# Designing a nanobody around a loop tryptophan

A tryptophan in a loop of the target lay at the centre of this binding site, with a helix on one side and polar and aromatic loop residues on the other. The target was a bacterial AP2/ERF domain-containing protein, possibly just one domain of it, and the binder was a nanobody of 119 residues. All structures and all effects on binding described here were computed, and none was measured.

Target sequence: MAYRLKYRTKDRSTDYFFSFEQKGREWRAYIEWQPSYNNRATDAHSTHRRSDGNRKYVCWNHPLKSLEEAKKVAALWADNTQKYIRTGQKF

Starting nanobody: QVQLVESGGGLVQPGGSLRLSCAASGFSISNYDMYWVRQAPGKGPEWLSHMNAFGDDIKYTDSVKGRFTISRDNAKNTLYLQMNSLKPDDTAVYYCVANYPFSPSKKYWGQGTQVTVSS

Folding the sequences together gives this model.
Amino acid sequence: MAYRLKYRTKDRSTDYFFSFEQKGREWRAYIEWQPSYNNRATDAHSTHRRSDGNRKYVCWNHPLKSLEEAKKVAALWADNTQKYIRTGQKF
Amino acid sequence: QVQLVESGGGLVQPGGSLRLSCAASGFSISNYDMYWVRQAPGKGPEWLSHMNAFGDDIKYTDSVKGRFTISRDNAKNTLYLQMNSLKPDDTAVYYCVANYPFSPSKKYWGQGTQVTVSS
Repeated sequence: MAYRLKYRTKDRSTDYFFSFEQKGREWRAYIEWQPSYNNRATDAHSTHRRSDGNRKYVCWNHPLKSLEEAKKVAALWADNTQKYIRTGQKF
Repeated sequence: QVQLVESGGGLVQPGGSLRLSCAASGFSISNYDMYWVRQAPGKGPEWLSHMNAFGDDIKYTDSVKGRFTISRDNAKNTLYLQMNSLKPDDTAVYYCVANYPFSPSKKYWGQGTQVTVSS
């Protein structure tokens, strides 16, 4: 069963859209929509995204063990991504 | 640029208390996994305590459980370790460690602070 989230960034500038899927014992936060990176670097290291075919999901330092953890991770990633898009400051 | 600086160590008698501080600069500790680690002479590192990135899951190794308390103050960008009922076996260099949230291989370590528990 998929769960979806519309997250308004803390700077209130835009919304990010996620879906969450359980893969075995772990959760993934798939990025369904985000603002354009414009002229910023889009590689996995600069953006902290992993690929699953044509989809991308948020990278984290350990497996996500619950939906609630995945939502918090998605929110944190969105806020850092928006700052990166706005300023060019890598995270 | 990224720096963690521990302080509050020193010489203390058995049964005494110390409070260690770890001040972070160059990054915000909010949303980082934070750890206290100690290393006694001639021994490997012992990972004592963990507070997850969101502050809602805290763990301790058995040797310090009930005696040590990890906490953080995000406004001061500082992690703490309250150490009570200290024993000679607690003598070690104590390190603060921050785990970068978006990659499993990136950790920041402090320089360490010496704690000596001796009569």

Residues are numbered sequentially along each chain, not by an antibody scheme. The central tryptophan was the target's Trp60. Its helical neighbours were Lys72, Val73, Leu76, Trp77 and Asn80, while loops supplied His48, Cys59, Asn61 and Phe91.

The nanobody used all three binding loops. In CDR1, Asn31 touched the target's Leu76 and Asp33 hydrogen-bonded to Asn61. In CDR2, Ala53 and Phe54 met the target's Trp60, and Asp56 formed a salt bridge with Lys72. CDR3 contributed Tyr100, Pro101, Phe102 and Pro104. Each step mutated the parent, meaning the best design up to that point, and was judged against it.

## The CDR3 aromatics and the edge of CDR1

In step 1 the binder was modified by changing tyrosine 100 to alanine and phenylalanine 102 to tyrosine, and its predicted affinity fell. Tyr100 had rested against the target's His48 and Phe91, with hydrogen bonds to His48 and the backbone of Phe91, and a backbone hydrogen bond to Asn61. Phe102 had nestled among the target's His48, Trp60, Leu76, Trp77, Asn80 and Phe91.

The variant could not be placed reliably on the target. Alanine removed a ring and its hydroxyl, while tyrosine added a hydroxyl in largely nonpolar surroundings. Either could have been costly, and the pair could not be separated. The parent was kept.

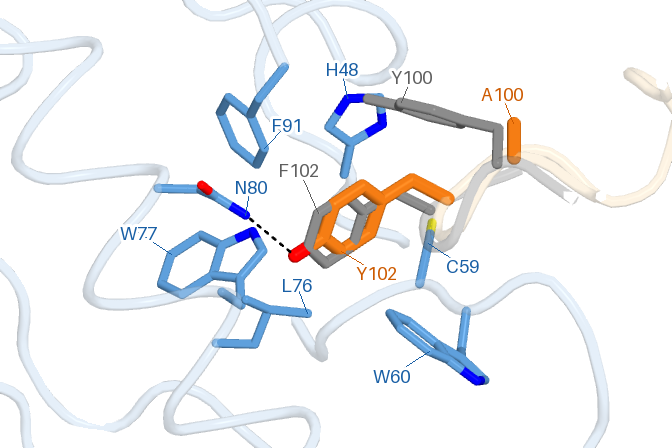
Tyrosine 100 to alanine and phenylalanine 102 to tyrosine near the target's His48, Trp60, Trp77 and Phe91, with old side chains gray, new ones orange and target residues blue. These views use one predicted model apiece and draw its polar contacts as dashes; the description keeps to bonds found in a majority of the models.

For step 2, serine 30 to glycine, the calculation indicated impaired binding. Ser30 in CDR1 had made no consistent contact with the target, yet the variant had no dependable bound position. The contacts did not explain this, and the mutation was dropped.

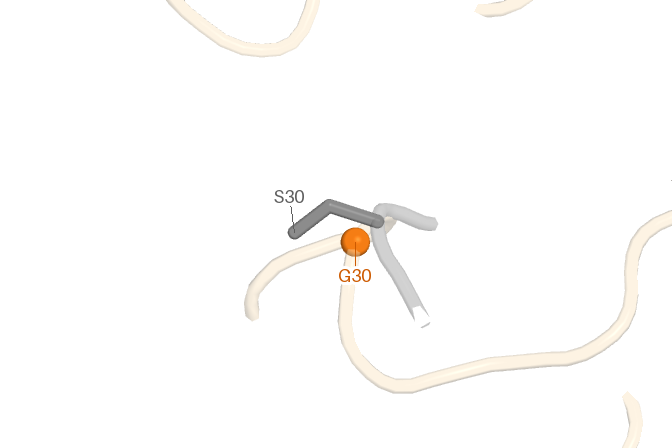
Serine 30 to glycine, with no target residue close enough to be drawn.

## The surface between Trp60 and Leu76

Step 3, proline 101 to isoleucine, was expected to strengthen the complex. Pro101 had leaned on the target's Trp60 and made a backbone-to-backbone hydrogen bond with Asn61. Isoleucine preserved both and also reached Leu76, so its branched hydrocarbon probably covered this nonpolar surface more fully.

Other contacts shifted too. The binder's Asn31 exchanged its contact with Leu76 for a hydrogen bond to Asn80, and Phe54 gained Leu76. Asp33 lost its hydrogen bond to Asn61, and Ala53 lost Trp60. The variant became the parent.

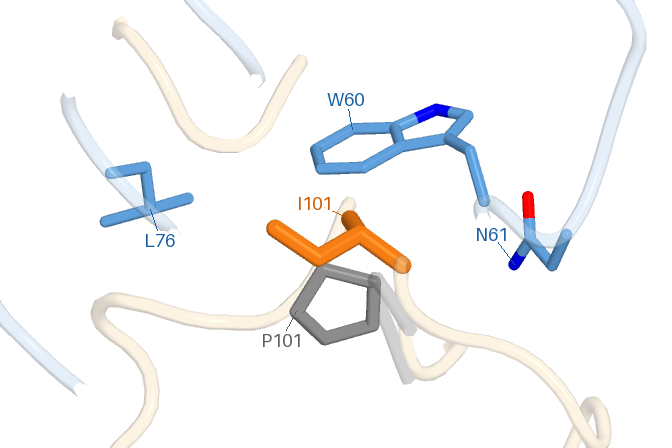
Proline 101 to isoleucine beside the target's Trp60, Asn61 and Leu76.

Step 4, alanine 53 to valine, was in sum a predicted improvement. In the parent, this CDR2 alanine no longer had a stable hold on the target, whereas valine touched both Trp60 and Leu76. Its extra methyl groups plausibly filled a gap over the surface that Ile101 also covered. Val53 was carried forward with Ile101.

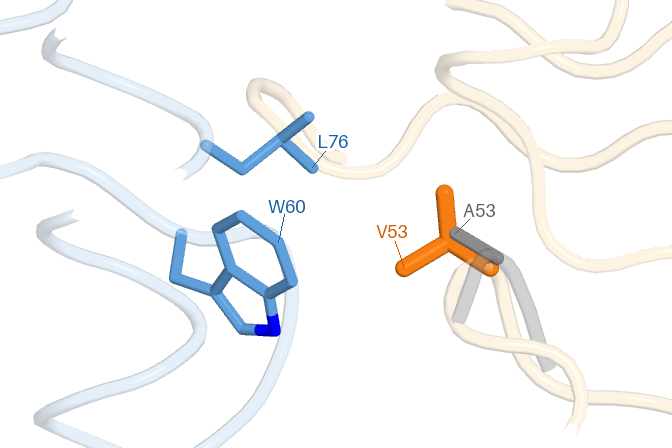
Alanine 53 to valine beside the target's Trp60 and Leu76.

## CDR3 from its flank to its aromatic pocket

Step 5 changed proline 104 to glycine, and this variant was predicted to bind about as well as the parent. Pro104 had rested on the target's Asn61, and glycine made no lasting contact. Meanwhile the binder's Ser103 gained a hydrogen bond to His48, and Ile101 lost touch with Leu76. These changes may have offset one another, or the proline contact may have mattered little. The parent stayed.

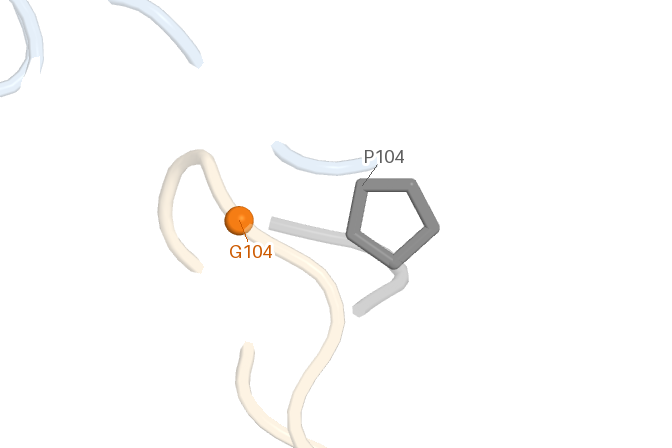
Proline 104 to glycine, with the old binder laid onto the new pose and no target residue close enough to be drawn.

The mutant of step 6, phenylalanine 102 to glutamate, was classed as strongly reducing predicted affinity. The ring had sat in a pocket lined by the target's His48, Trp60, Leu76, Trp77 and Phe91, and with glutamate no credible complex emerged. Burying a carboxylate means stripping away its water, and this mostly aromatic pocket probably offered little in return. Phe102 was retained.

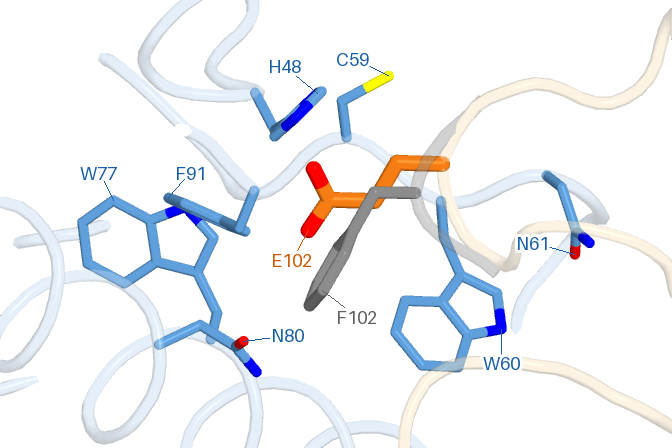
Phenylalanine 102 to glutamate, with the variant laid onto the earlier design's pose, near the target's His48, Trp60, Trp77 and Phe91.

## Contacts along the target helix

In step 7 the binder was altered by changing phenylalanine 54 to methionine, and its computed affinity declined. Phe54 had spanned the target's Trp60, Lys72, Val73 and Leu76, but methionine reached only Lys72. Both side chains are hydrophobic, so the difference was probably shape: a flexible chain covers a broad patch less well than a flat ring. The mutation was not kept.

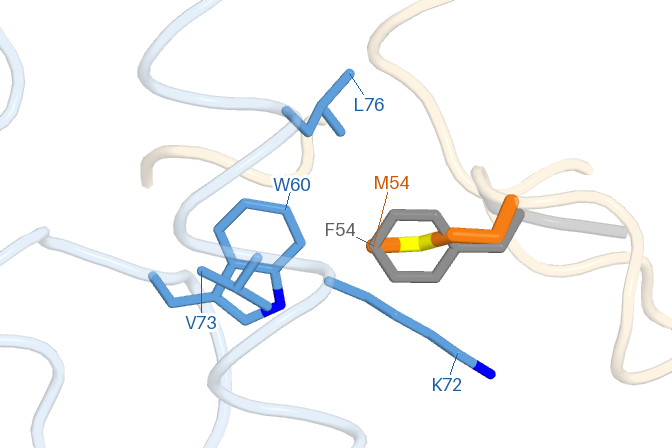
Phenylalanine 54 to methionine near the target's Trp60, Lys72, Val73 and Leu76.

For step 8, isoleucine 101 to leucine, the prediction was poorer binding. Leucine kept the contact with the target's Trp60 and the backbone hydrogen bond with Asn61, but missed Leu76. The two residues are isomers, with isoleucine branching at the beta carbon, next to the backbone, and leucine one carbon further out. Branching near the backbone may have suited the space or the loop's shape better. Ile101 remained.

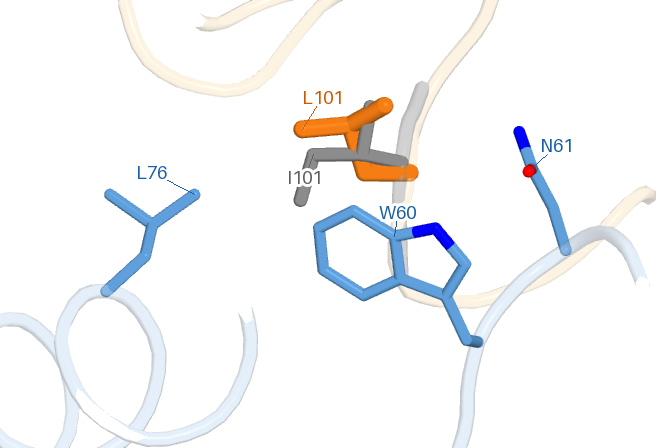
Isoleucine 101 to leucine beside the target's Trp60, Asn61 and Leu76.

Step 9, asparagine 31 to serine, was expected to weaken the complex. The binder's Asn31 had hydrogen-bonded to the target's Asn80, which serine only grazed, and Tyr100 also stopped packing against His48. Serine was probably too short to replace the amide, so being polar was not enough. The parent was unchanged.

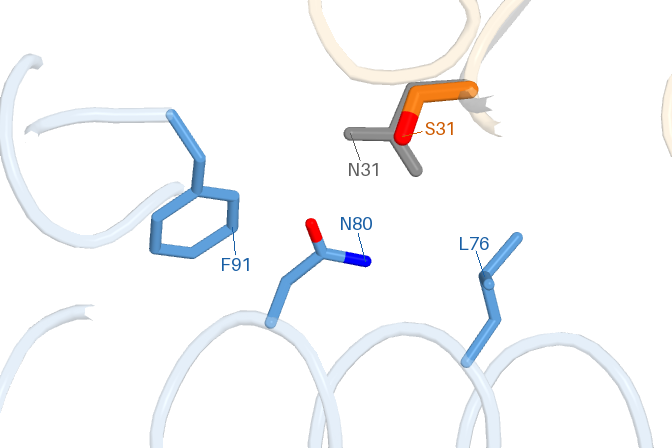
Asparagine 31 to serine near the target's Leu76, Asn80 and Phe91.

## The pocket and the Trp60–Asn61 loop

Step 10, phenylalanine 102 to valine, amounted to a large predicted setback. The contacts of Phe102 with the target's His48, Trp60, Leu76, Trp77 and Phe91 gave way to a complex too uncertain to interpret. Valine is uncharged and hydrophobic, so charge could not be the whole story at this position. The pocket seemed to need the size and flat face of a ring, and Phe102 stayed.

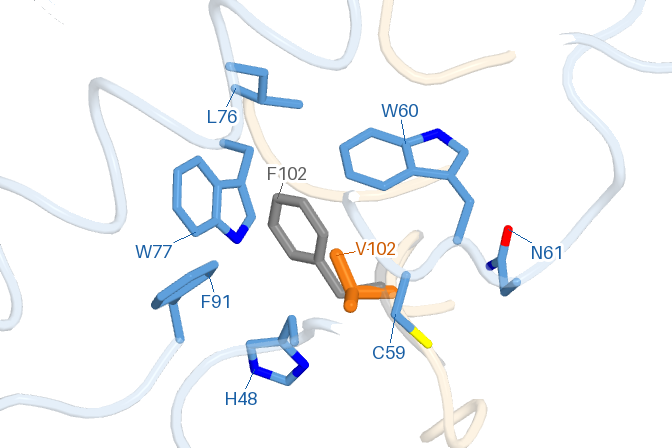
Phenylalanine 102 to valine near the target's His48, Trp60, Leu76, Trp77 and Phe91.

Step 11 took aspartate 33 to arginine, and here the variant was predicted to bind less well. In this parent, Asp33 only brushed the target's Asn61. Arginine found a hydrogen bond to the target's His62, but the binder's Val53 and Phe54 both lost Trp60. The long, positive side chain may have displaced CDR2, trading central packing for a peripheral bond. It was set aside.

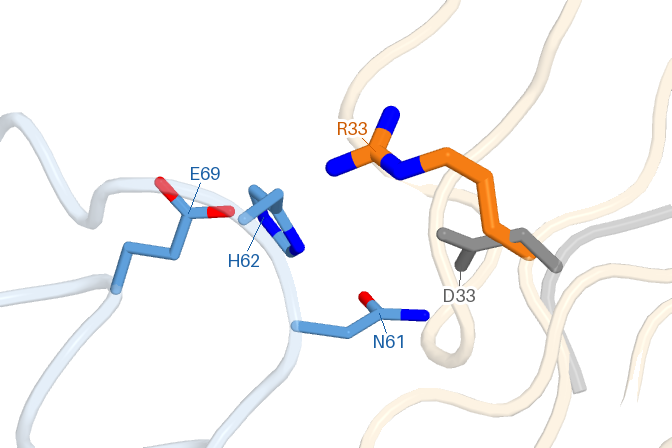
Aspartate 33 to arginine near the target's Asn61, His62 and Glu69.

The mutant of step 12 combined phenylalanine 54 to arginine with phenylalanine 102 to serine, and was classed as sharply lowering predicted affinity. Both rings had touched the target's Trp60 and Leu76, and without them no trustworthy binding arrangement was found. Arginine would have brought positive charge near the target's Lys72, while serine would have left the aromatic pocket mostly empty. Neither could be blamed individually, and the parent was kept.

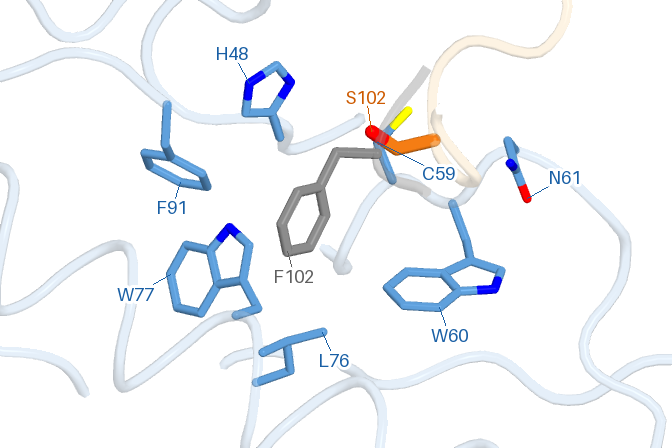
Phenylalanine 102 to serine, with the variant laid onto the earlier design's pose, near the target's His48, Trp60, Trp77 and Phe91.

In step 13 the binder was modified by changing asparagine 99 to histidine and isoleucine 101 to valine, and its predicted affinity rose. Asn99 in CDR3 had scarcely met the target's Asn61, whereas histidine lay against it, and the binder's Asp33 recovered its hydrogen bond to that residue. Val101 kept Trp60 and the backbone bond with Asn61 but gave up Leu76.

Neither mutation was tested alone, so the gain belonged to the pair. Still, both valine and leucine lacked the Leu76 contact, which suggested that it was not essential at position 101. Valine did share isoleucine's beta branch. His99 and Val101 entered the parent.

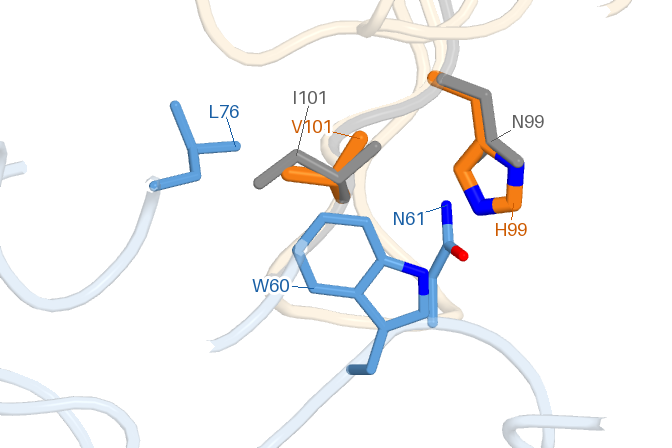
Isoleucine 101 to valine and asparagine 99 to histidine near the target's Trp60, Asn61 and Leu76.

For step 14, valine 101 to tryptophan, the calculation gave greatly impaired binding. Valine had sat against the target's Trp60. The new indole kept the backbone hydrogen bond but lay against Asn61, His62 and Val73 instead, and the binder's Val53, Phe54 and Phe102 all lost Trp60 as well. The bulky ring apparently disrupted the cluster around that residue, and its new contacts did not compensate. Val101 stayed.

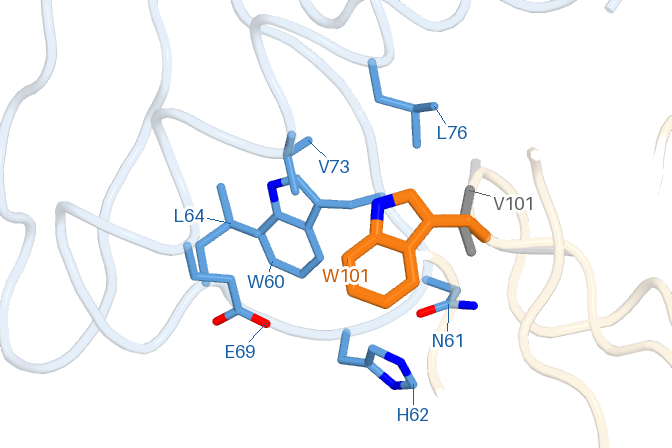
Valine 101 to tryptophan near the target's Trp60, Asn61, His62 and Val73.

## The margins of the central patch

Step 15, phenylalanine 54 to tryptophan, was expected to leave the strength of the complex about the same. Tryptophan touched the target's Trp60, Lys72, Val73 and Leu76, just as phenylalanine had. Position 54 seemed to have room for a larger ring, but the added bulk found no new partner. The parent kept Phe54.

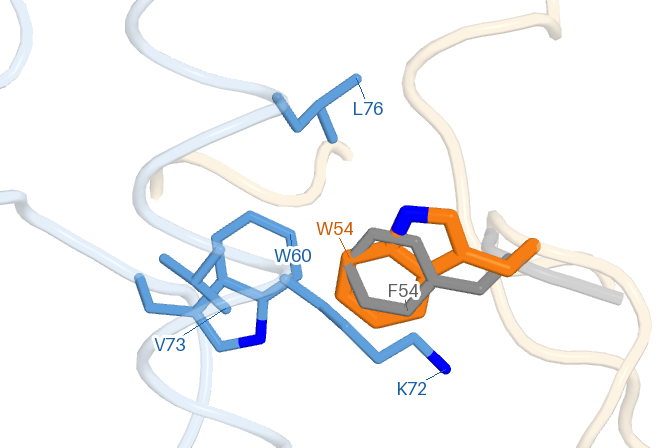
Phenylalanine 54 to tryptophan near the target's Trp60, Lys72, Val73 and Leu76.

Step 16, serine 30 to glycine with histidine 99 to phenylalanine, came out as a neutral change in predicted binding. Position 30 only skimmed the target's Leu76 before and after. Phe99 made much lighter contact with Asn61 than histidine had, and the binder's Asp33 lost its hydrogen bond there.

The contacts did not explain why these losses cost so little. Gly30 had been unfavorable alone in step 2, so its effect may have depended on the surrounding sequence or been masked by Phe99. Neither mutation was adopted.

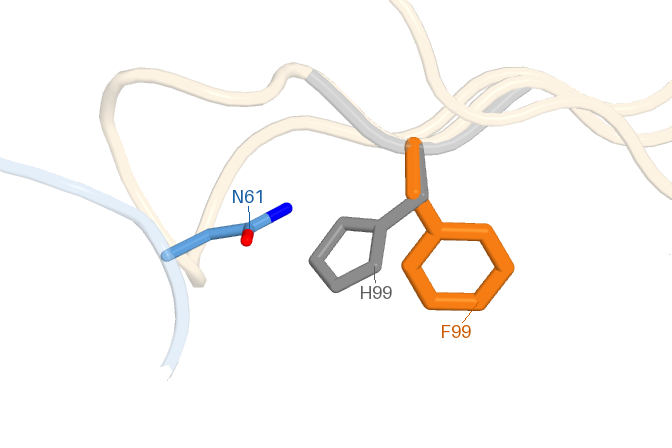
Histidine 99 to phenylalanine beside the target's Asn61.

## The whole interface

The best design was the parent established in step 13, carrying alanine 53 to valine, asparagine 99 to histidine and proline 101 to valine, the last by way of isoleucine. It was predicted to bind far better than the starting nanobody, and its interface was modelled with confidence.

Final nanobody: QVQLVESGGGLVQPGGSLRLSCAASGFSISNYDMYWVRQAPGKGPEWLSHMNVFGDDIKYTDSVKGRFTISRDNAKNTLYLQMNSLKPDDTAVYYCVAHYVFSPSKKYWGQGTQVTVSS

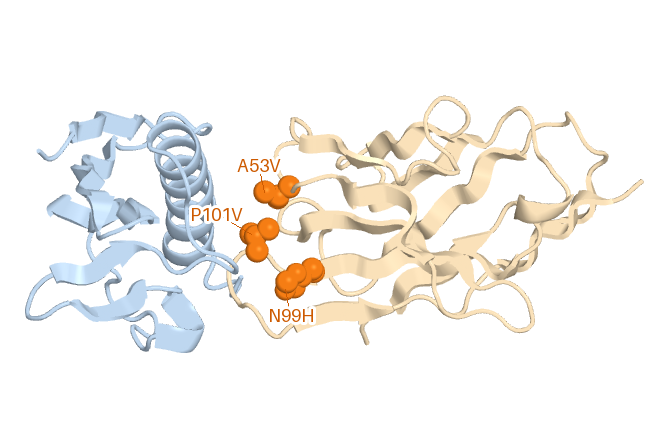
The whole final complex, with the target pale blue, the binder pale orange and the side chains that differ from the start as orange spheres.

The predictions favored a close-fitting hydrophobic cluster around the target's Trp60 and Leu76. On the binder, that meant phenylalanine in the pocket at 102, an aromatic ring at 54, valine at 53, and a compact beta-branched residue at 101, either isoleucine or valine alongside His99.

Around this core, they favored Asn31 reaching the target's Asn80 and Asp33 near Asn61. Tyr100 against the target's His48 and Phe91, and the salt bridge from Asp56 to Lys72, persisted in the final design, although neither was tested alone. Position 104 tolerated glycine.

The predictions argued against small or charged residues at 102, methionine at 54, leucine or tryptophan at 101, serine at 31 and arginine at 33, and gave reason for caution with glycine at 30. Above all, they disfavored gaining contacts at the rim at the expense of packing around the target's Trp60.